The target is a CSD domain-containing protein.

Target sequence: MATGVVKWWNSEKGYGFIQVDDGSPDIFVHFSGLQTGQNGLEENQKVEFVVSQGTRGAQAVEVRALD

Starting antibody Fv, numbered sequentially along each chain: VH: EVQLVQSGAEVKKPGESLKISCKGSGYTYTYYNIGWVRQMPGKGLEWMGLIYQYDGGTEYSPSFQGQVTISADKSITTAYLQWSSLKASDTAMYYCARIQLTEEELKISWGQGTLVTVSS VL: DIVMTQTPLSSPVTLGQPASISCRSSQSLRLSENVYFLSWLQQRPGQPPRLLIYEASDRKSGVPDRFSGSGAGTDFTLKISRVEAEDVGVYYCMQDFELNYTFGGGTKVEIK

The two are predicted to dock like this:
Amino acid sequence: MATGVVKWWNSEKGYGFIQVDDGSPDIFVHFSGLQTGQNGLEENQKVEFVVSQGTRGAQAVEVRALD
Amino acid sequence: EVQLVQSGAEVKKPGESLKISCKGSGYTYTYYNIGWVRQMPGKGLEWMGLIYQYDGGTEYSPSFQGQVTISADKSITTAYLQWSSLKASDTAMYYCARIQLTEEELKISWGQGTLVTVSS
Amino acid sequence: DIVMTQTPLSSPVTLGQPASISCRSSQSLRLSENVYFLSWLQQRPGQPPRLLIYEASDRKSGVPDRFSGSGAGTDFTLKISRVEAEDVGVYYCMQDFELNYTFGGGTKVEIK
Repeated sequence: MATGVVKWWNSEKGYGFIQVDDGSPDIFVHFSGLQTGQNGLEENQKVEFVVSQGTRGAQAVEVRALD
Repeated sequence: EVQLVQSGAEVKKPGESLKISCKGSGYTYTYYNIGWVRQMPGKGLEWMGLIYQYDGGTEYSPSFQGQVTISADKSITTAYLQWSSLKASDTAMYYCARIQLTEEELKISWGQGTLVTVSS
Repeated sequence: DIVMTQTPLSSPVTLGQPASISCRSSQSLRLSENVYFLSWLQQRPGQPPRLLIYEASDRKSGVPDRFSGSGAGTDFTLKISRVEAEDVGVYYCMQDFELNYTFGGGTKVEIK
């Protein structure tokens, strides 16, 4: 499990980016990668996630808000 | 600036092995893919497969599964494409590409290409 | 495999006139509402490919605005509003919807 802070989220497109706490590059997150019950993300929201392989590089999956 | 430098042109005979390289510089990113593309003389582009930088996992196009090996050495930021036994039909230009979606835009950086000629 | 069908195969164009290239996929490239994983590449003679357009319509930084992409689902178009000498080359559509990327067969744009 990794942690980060939502940098931005585009609700119209259903995706955004997470600034990773360990200093890794920003990671892509799509709505389909959110945990069940998570309906979207908000800028500056703290999150927990798993790194998965995407077609365009790594992406965040199993994303859930922390608080 | 991301740069990908591929190894030089190769002239080989059928049955010989070959390993070509794609060395990256100008980045410290951990969340990109390296793909390989074949272009036969006078033909279009063909996707061969990729390697995930993050964990070293590979995915191959069905046409190339079992025909080539894609690998990487993260310590020197280098990806490899390898044949155990070349065929004349392997004569082509081979490109590596670094694929990364950033918050600003999709980035694809291409190597200069490696011409592989396989002839009797 | 997602099959990408590109037309025309060759597009000879008078300088300053428009060019239009069609790409059709064998299945939807829709990731989410209004997001399609379809890209357009340019390959100038003797050069590696270059990304022009991604997500069907998003122009890469540094690409002239005479290049525009449109389309949805399975049908996509690249337009060059006024062809210039530097636009000579082969154009490919590419899907990155699946890990097994696929390309269209290419369209050669040349000045007649």

All structures and outcomes described here are computational predictions, and none has been tested by experiment.

The first mutant changes heavy Tyr29 to Trp, and predicted affinity is about the same as that of the starting design. In CDR-H1, the tyrosine rests against target Pro25, whereas the larger indole finds no lasting partner on the target. Aromatic rings often stack well on proline, but this contact appears to contribute little. The starting design remains the incumbent.

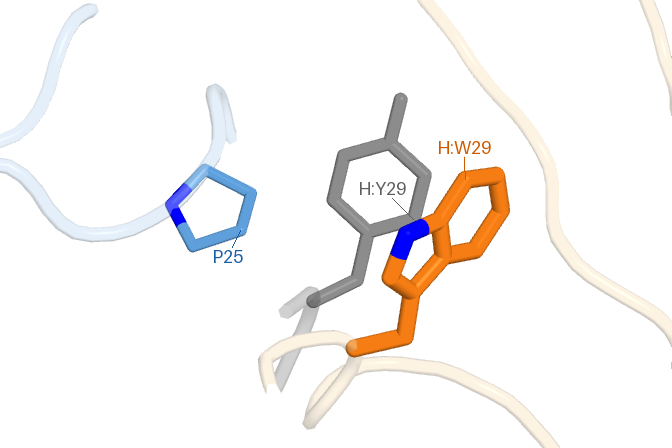
Heavy Tyr29 to Trp beside target Pro25, with the old side chain in gray, the new one in orange and the target in blue. These views use one predicted model apiece and draw its polar contacts as dashes; the text counts only contacts that most of the models share.

Changing light Phe37 to Leu is predicted to improve binding greatly. Both side chains lie against target Arg56 from CDR-L1, so the differences are in the surroundings. Light Leu31 gains a backbone hydrogen bond to target His30, light Glu55 settles against target Tyr15, and light Leu99 reaches target Gln53, although light Asp96 loses its salt bridge to Arg56. The smaller leucine may cover the arginine while leaving room for the light chain loops to seat more closely. This mutant becomes the incumbent.

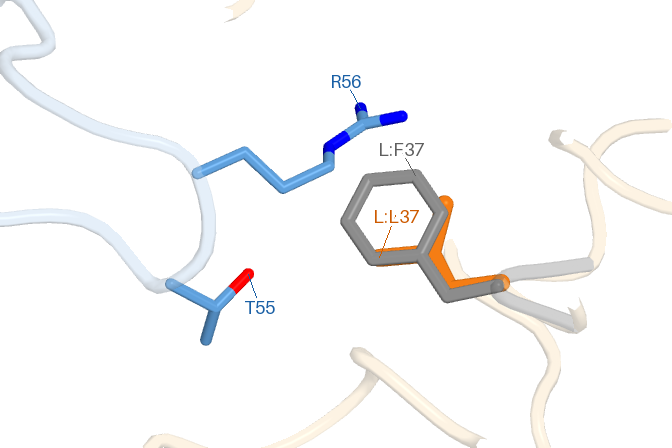
Light Phe37 to Leu, with target Thr55 and Arg56.

A double mutant combines light Val35 to Ala with light Glu55 to Met, and the predicted effect is strongly negative. In the incumbent, Val35 of CDR-L1 contacts target Lys13 and Tyr15. Glu55 of CDR-L2 lies against target Tyr15 and Arg56, with a hydrogen bond to the first and a salt bridge to the second. The mutant cannot be placed reliably on the target, so its contacts are unknown. Alanine offers less nonpolar surface and methionine lacks the polar end of glutamate, but the loss cannot be assigned to either. Neither replacement is kept.

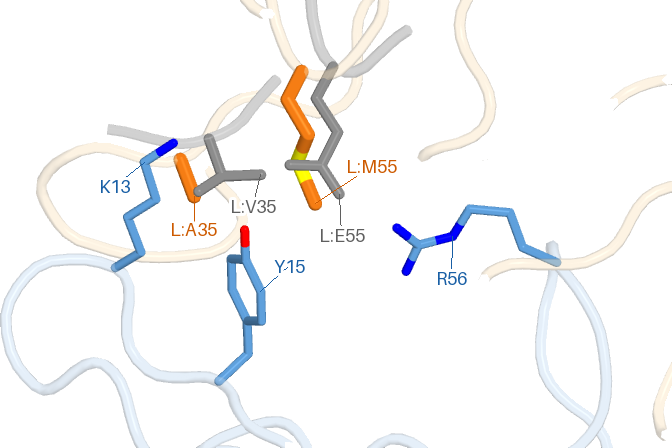
Light Val35 to Ala and light Glu55 to Met, with target Lys13, Tyr15 and Arg56.

Light Asn34 to Gly is computed to be roughly neutral. This CDR-L1 asparagine only grazes target Glu12, and glycine makes no persistent contact. Light Glu55 also loses its contacts with target Tyr15 and its packing against target Arg56, which suggests that these interactions, like the asparagine side chain, are dispensable here. The incumbent stands.

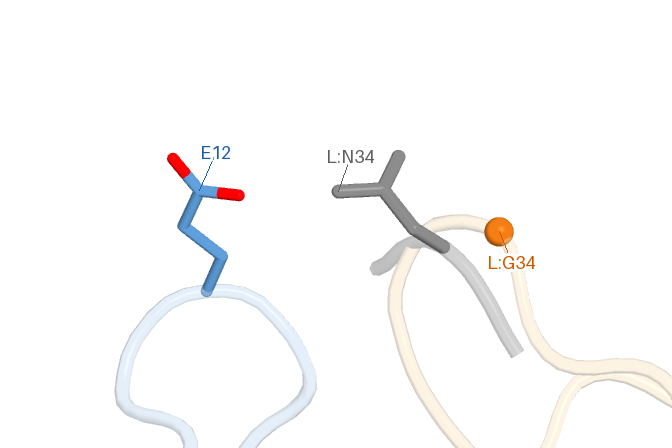
Light Asn34 to Gly, with target Glu12.

With light Glu98 changed to Gln, predicted affinity is essentially unchanged. Either residue sits in CDR-L3 at the fringe of the interface, just brushing target Thr55. The replacement removes a charge while preserving shape, so the charge seems to matter little at this position. Glu98 is retained.

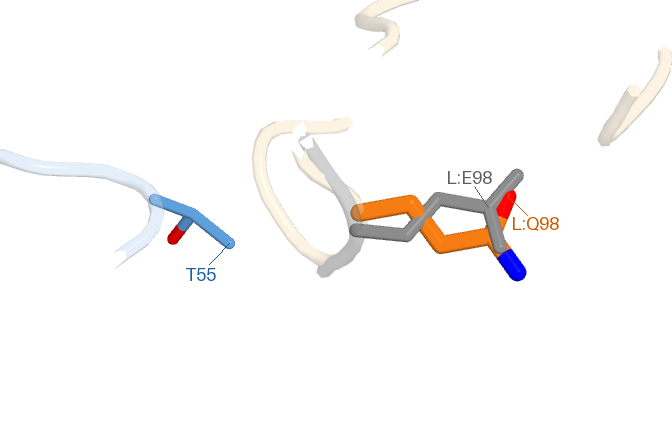
Light Glu98 to Gln, with target Thr55.

The mutant pairing heavy Asn33 to Ser with light Ser32 to Leu comes out far behind in the prediction. Heavy Asn33, in CDR-H1, hydrogen bonds to target Gln53 and to the backbone of target Gly54 and Thr55; the shorter serine keeps only the bond to Gln53. Light Ser32, in CDR-L1, hydrogen bonds to target His30 and the backbone of target Lys13, whereas leucine can only lean on target Gly14 and His30.

Backbone hydrogen bonds from heavy Tyr31 to target Ala58 and from light Leu31 to His30 also disappear, while heavy Gln100 gains contacts with target Gly57 and Ala58. Weaker polar anchoring on both chains is a plausible cause, though the two replacements cannot be judged separately. Both are dropped.

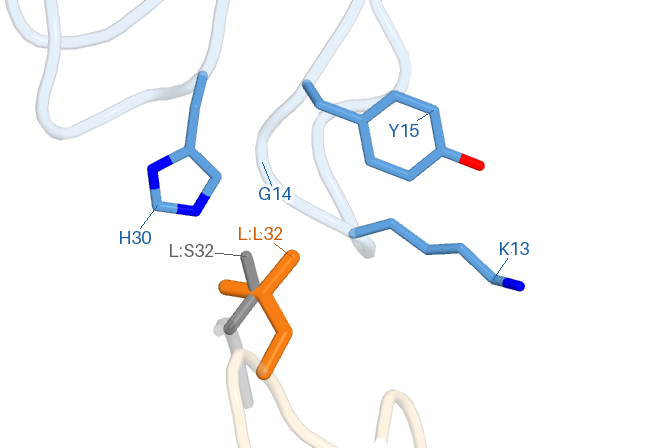
Light Ser32 to Leu, with target Lys13, Gly14, Tyr15 and His30.

Light Val35 to Glu is predicted to impair binding. Valine touches both target Lys13 and Tyr15, while glutamate keeps only Tyr15 and forms no salt bridge with the lysine. Nearby, light Ser32 loses its hydrogen bond to target His30, and light Glu55 parts from Tyr15. The site probably suits a compact nonpolar group against the lysine's hydrocarbon stem and the tyrosine ring, where a carboxylate would shed water without compensation. The incumbent keeps Val35.

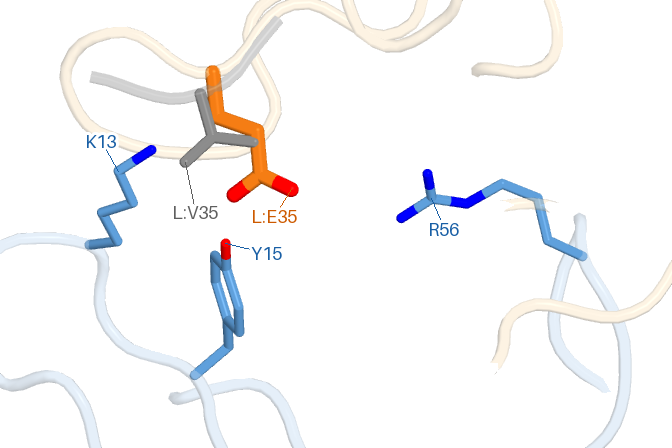
Light Val35 to Glu, with target Lys13, Tyr15 and Arg56.

For heavy Gln100 to Ala, predicted affinity is much lower. The residue's own contacts do not explain this, since the CDR-H3 glutamine only skims target Pro25 and Arg56, and alanine still skims Arg56. Within the same loop, however, heavy Leu101 leaves target Phe17 and heavy Leu106 leaves Arg56, while heavy Tyr52 and light Asn34 pick up contacts elsewhere. One interpretation is that a side chain as small as alanine fails to support the loop's shape. The replacement is not carried forward.

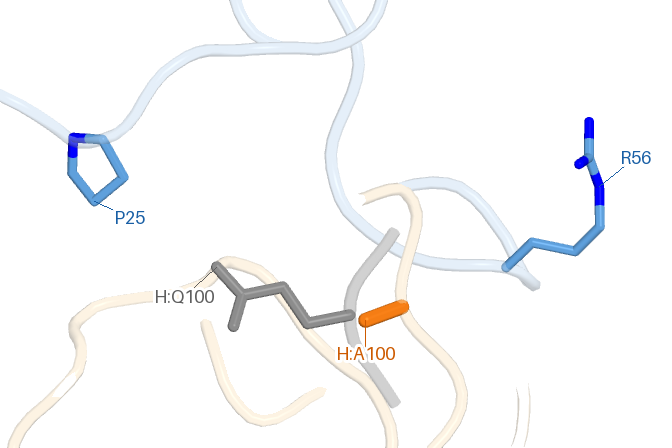
Heavy Gln100 to Ala, with target Pro25 and Arg56.

Heavy Leu101 to Lys together with heavy Glu103 to Tyr is computed to be highly unfavorable. In the incumbent's CDR-H3, Leu101 nestles against target Phe17, Phe28 and Arg56 and shares a backbone hydrogen bond with the arginine. Glu103 lies along target Lys7, Trp8 and Phe17, forming a salt bridge to Lys7 and a hydrogen bond to Trp8, although the like charge of target Asp26 is close.

In the mutant, the lysine contacts target Tyr15 and Phe17, the tyrosine touches only Trp8, and the antibody shifts on the target, losing contacts in CDR-H1 as well. Placing a charge on an aromatic patch and removing a charge pair could each contribute. The incumbent is unchanged.

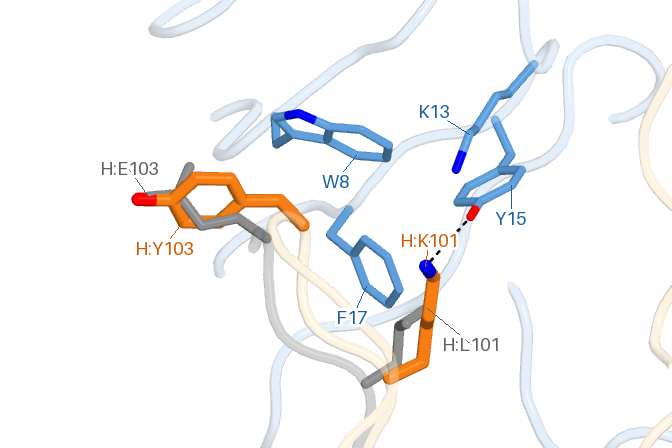
Heavy Leu101 to Lys and heavy Glu103 to Tyr, with the old binder superposed on the new pose and target Trp8, Lys13, Tyr15 and Phe17 drawn.

When heavy Asn33 to Gly is combined with heavy Tyr52 to Leu, the predicted effect is negative. Glycine gives up the asparagine's hydrogen bonds to target Gln53, Gly54 and Thr55. In CDR-H2, the tyrosine spans target Ser52, Gln53 and Ala58, but leucine reaches only Gln53. A new contact between heavy Tyr32 and target Gly57 apparently does not make up the difference. The missing amide, the missing ring or both may be responsible, and neither replacement is adopted.

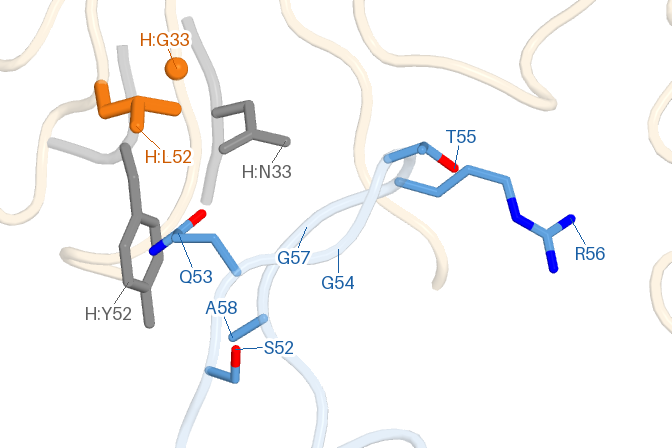
Heavy Asn33 to Gly and heavy Tyr52 to Leu, with the target segment from Ser52 to Ala58.

Light Tyr101 to Trp comes out behind the incumbent in the prediction. This CDR-L3 tyrosine both hydrogen bonds to the backbone of target Thr55 and presses against that residue; tryptophan preserves only the bond. In the heavy chain, Asn33 loses hydrogen bonds to target Gln53 and Thr55, and Tyr31 loses its backbone pairing with target Ala58, although Tyr31 and Tyr54 gain contact with target Val51. The bulkier ring may nudge the target loop out of register with its heavy chain partners. Light Tyr101 stays.

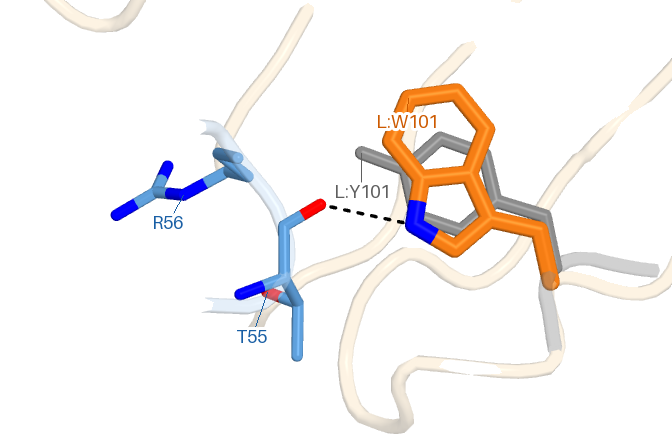
Light Tyr101 to Trp, with target Thr55 and Arg56.

Heavy Tyr52 to Phe gives higher predicted affinity. Phenylalanine covers target Ser52, Gln53 and Ala58, just as tyrosine does. Around it, heavy Tyr31 gains contacts with target Ile27 and Val51, and heavy Tyr54 also meets Val51, while light Glu55 no longer packs against target Tyr15. Removing the hydroxyl while keeping the ring plausibly lets the neighboring aromatics close in on this nonpolar surface. The mutant, which also carries light Leu37, becomes the incumbent.

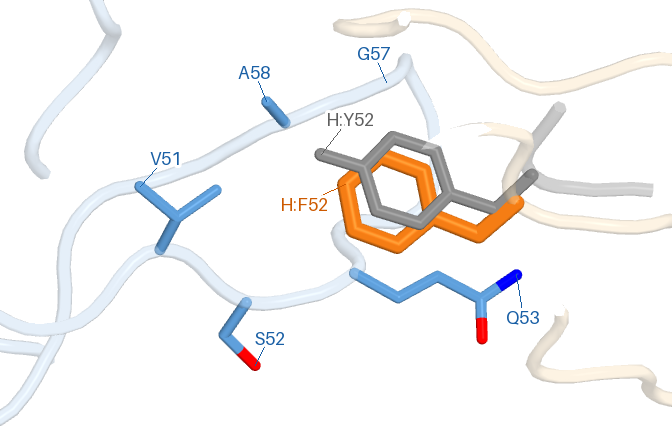
Heavy Tyr52 to Phe, with target Val51, Ser52, Gln53, Gly57 and Ala58.

The combination of heavy Tyr29 to Asn and light Glu55 to Tyr is computed to be favorable. At heavy position 29, the tyrosine touches target Ser24 and Pro25, and asparagine retains only Pro25. At light position 55, the salt bridge to target Arg56 and the hydrogen bond to target Tyr15 give way to a tyrosine that lies against Arg56 and hydrogen bonds to it.

An aromatic ring bearing a hydroxyl is a common partner for arginine, and the salt bridge is evidently not required in the model. Neither replacement is tested alone, so the gain belongs to the pair. Both enter the incumbent.

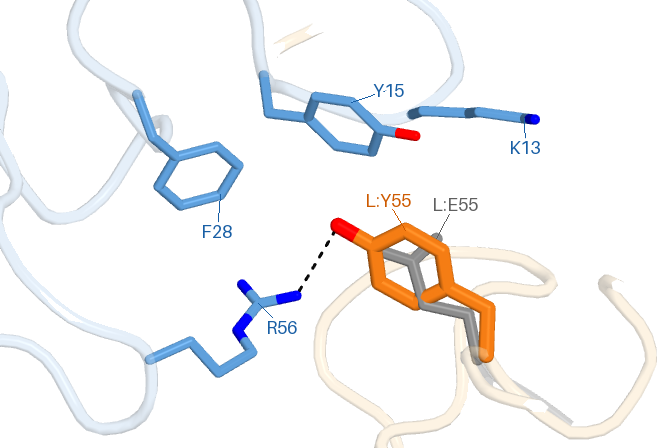
Light Glu55 to Tyr, with target Lys13, Tyr15, Phe28 and Arg56.

Changing heavy Ile51 to Ser lowers predicted affinity. The CDR-H2 isoleucine has only a glancing contact with target Gln53, and serine has no stable one, so the effect is probably indirect. Heavy Tyr31 withdraws from target Ser24 and Val51, and heavy Asn33 loses its hydrogen bond to Gln53, which heavy Asp55 now touches. The isoleucine may serve as hydrophobic support for the neighboring loops, and it is retained.

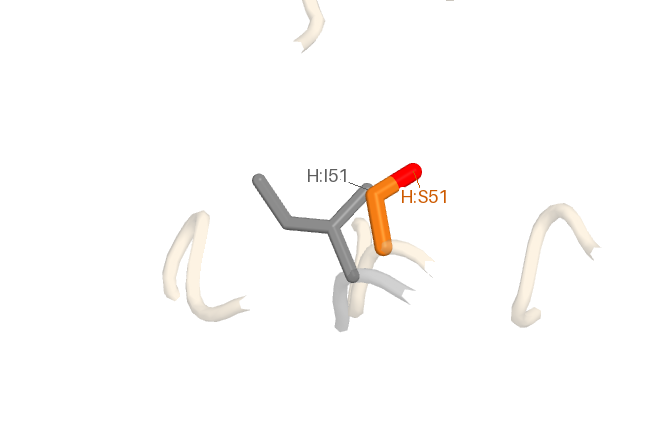
Heavy Ile51 to Ser, with no target residue near enough to be drawn.

Heavy Gln100 to Tyr comes out about level with the incumbent in the prediction. Like glutamine, tyrosine makes only marginal contact with target Pro25 and Arg56, and heavy Glu103 loses its packing against target Trp8 at no evident cost. Set beside the large predicted penalty for alanine, this suggests that the position needs bulk more than a particular functional group. Gln100 is kept.

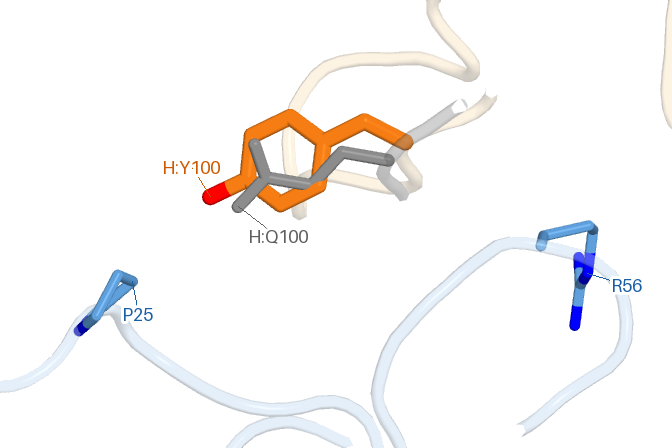
Heavy Gln100 to Tyr, with target Pro25 and Arg56.

The best design overall carries light Phe37 to Leu, heavy Tyr52 to Phe, heavy Tyr29 to Asn and light Glu55 to Tyr. It comes out far ahead of the starting design in the prediction, and its interface is modelled with confidence.

Final sequence: VH: EVQLVQSGAEVKKPGESLKISCKGSGYTNTYYNIGWVRQMPGKGLEWMGLIFQYDGGTEYSPSFQGQVTISADKSITTAYLQWSSLKASDTAMYYCARIQLTEEELKISWGQGTLVTVSS VL: DIVMTQTPLSSPVTLGQPASISCRSSQSLRLSENVYLLSWLQQRPGQPPRLLIYYASDRKSGVPDRFSGSGAGTDFTLKISRVEAEDVGVYYCMQDFELNYTFGGGTKVEIK

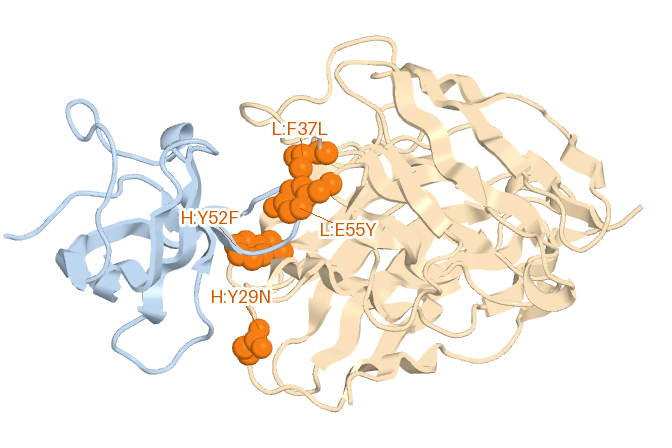
The whole final complex, with the target in pale blue, the binder in pale orange and the side chains that differ from the start as orange spheres.

The predictions favor a binder that grips the target segment from Gln53 to Ala58 with both chains. Target Arg56 is enclosed by heavy Ile99, Leu101 and Leu106 and by light Leu37, Tyr55 and Asp96, through packing and hydrogen bonds with no salt bridge. Leucine is much preferred to phenylalanine at light 37, while tyrosine at light 55 is supported only in combination with heavy Asn29. Heavy Asn33 and light Tyr101 supply hydrogen bonds to the segment's backbone. A ring without a hydroxyl is favored at heavy 52, alongside heavy Tyr31 and Tyr54 on the surface around target Val51.

Beyond that segment, the favored designs keep nonpolar heavy Leu101 on target Phe17 and Phe28, acidic heavy Glu103 at target Lys7 and Trp8, small polar light Ser32 at target His30, and compact light Val35 against target Lys13 and Tyr15. The evidence for heavy 33, 101 and 103 and light 32 comes only from double mutants and is less certain.

The predictions argue against glutamate at light 35, tryptophan at light 101, and small side chains at heavy 51 and 100, which seem to matter despite scarcely meeting the target. Heavy 29, light 34 and light 98 tolerate the replacements tried and appear to offer the most freedom.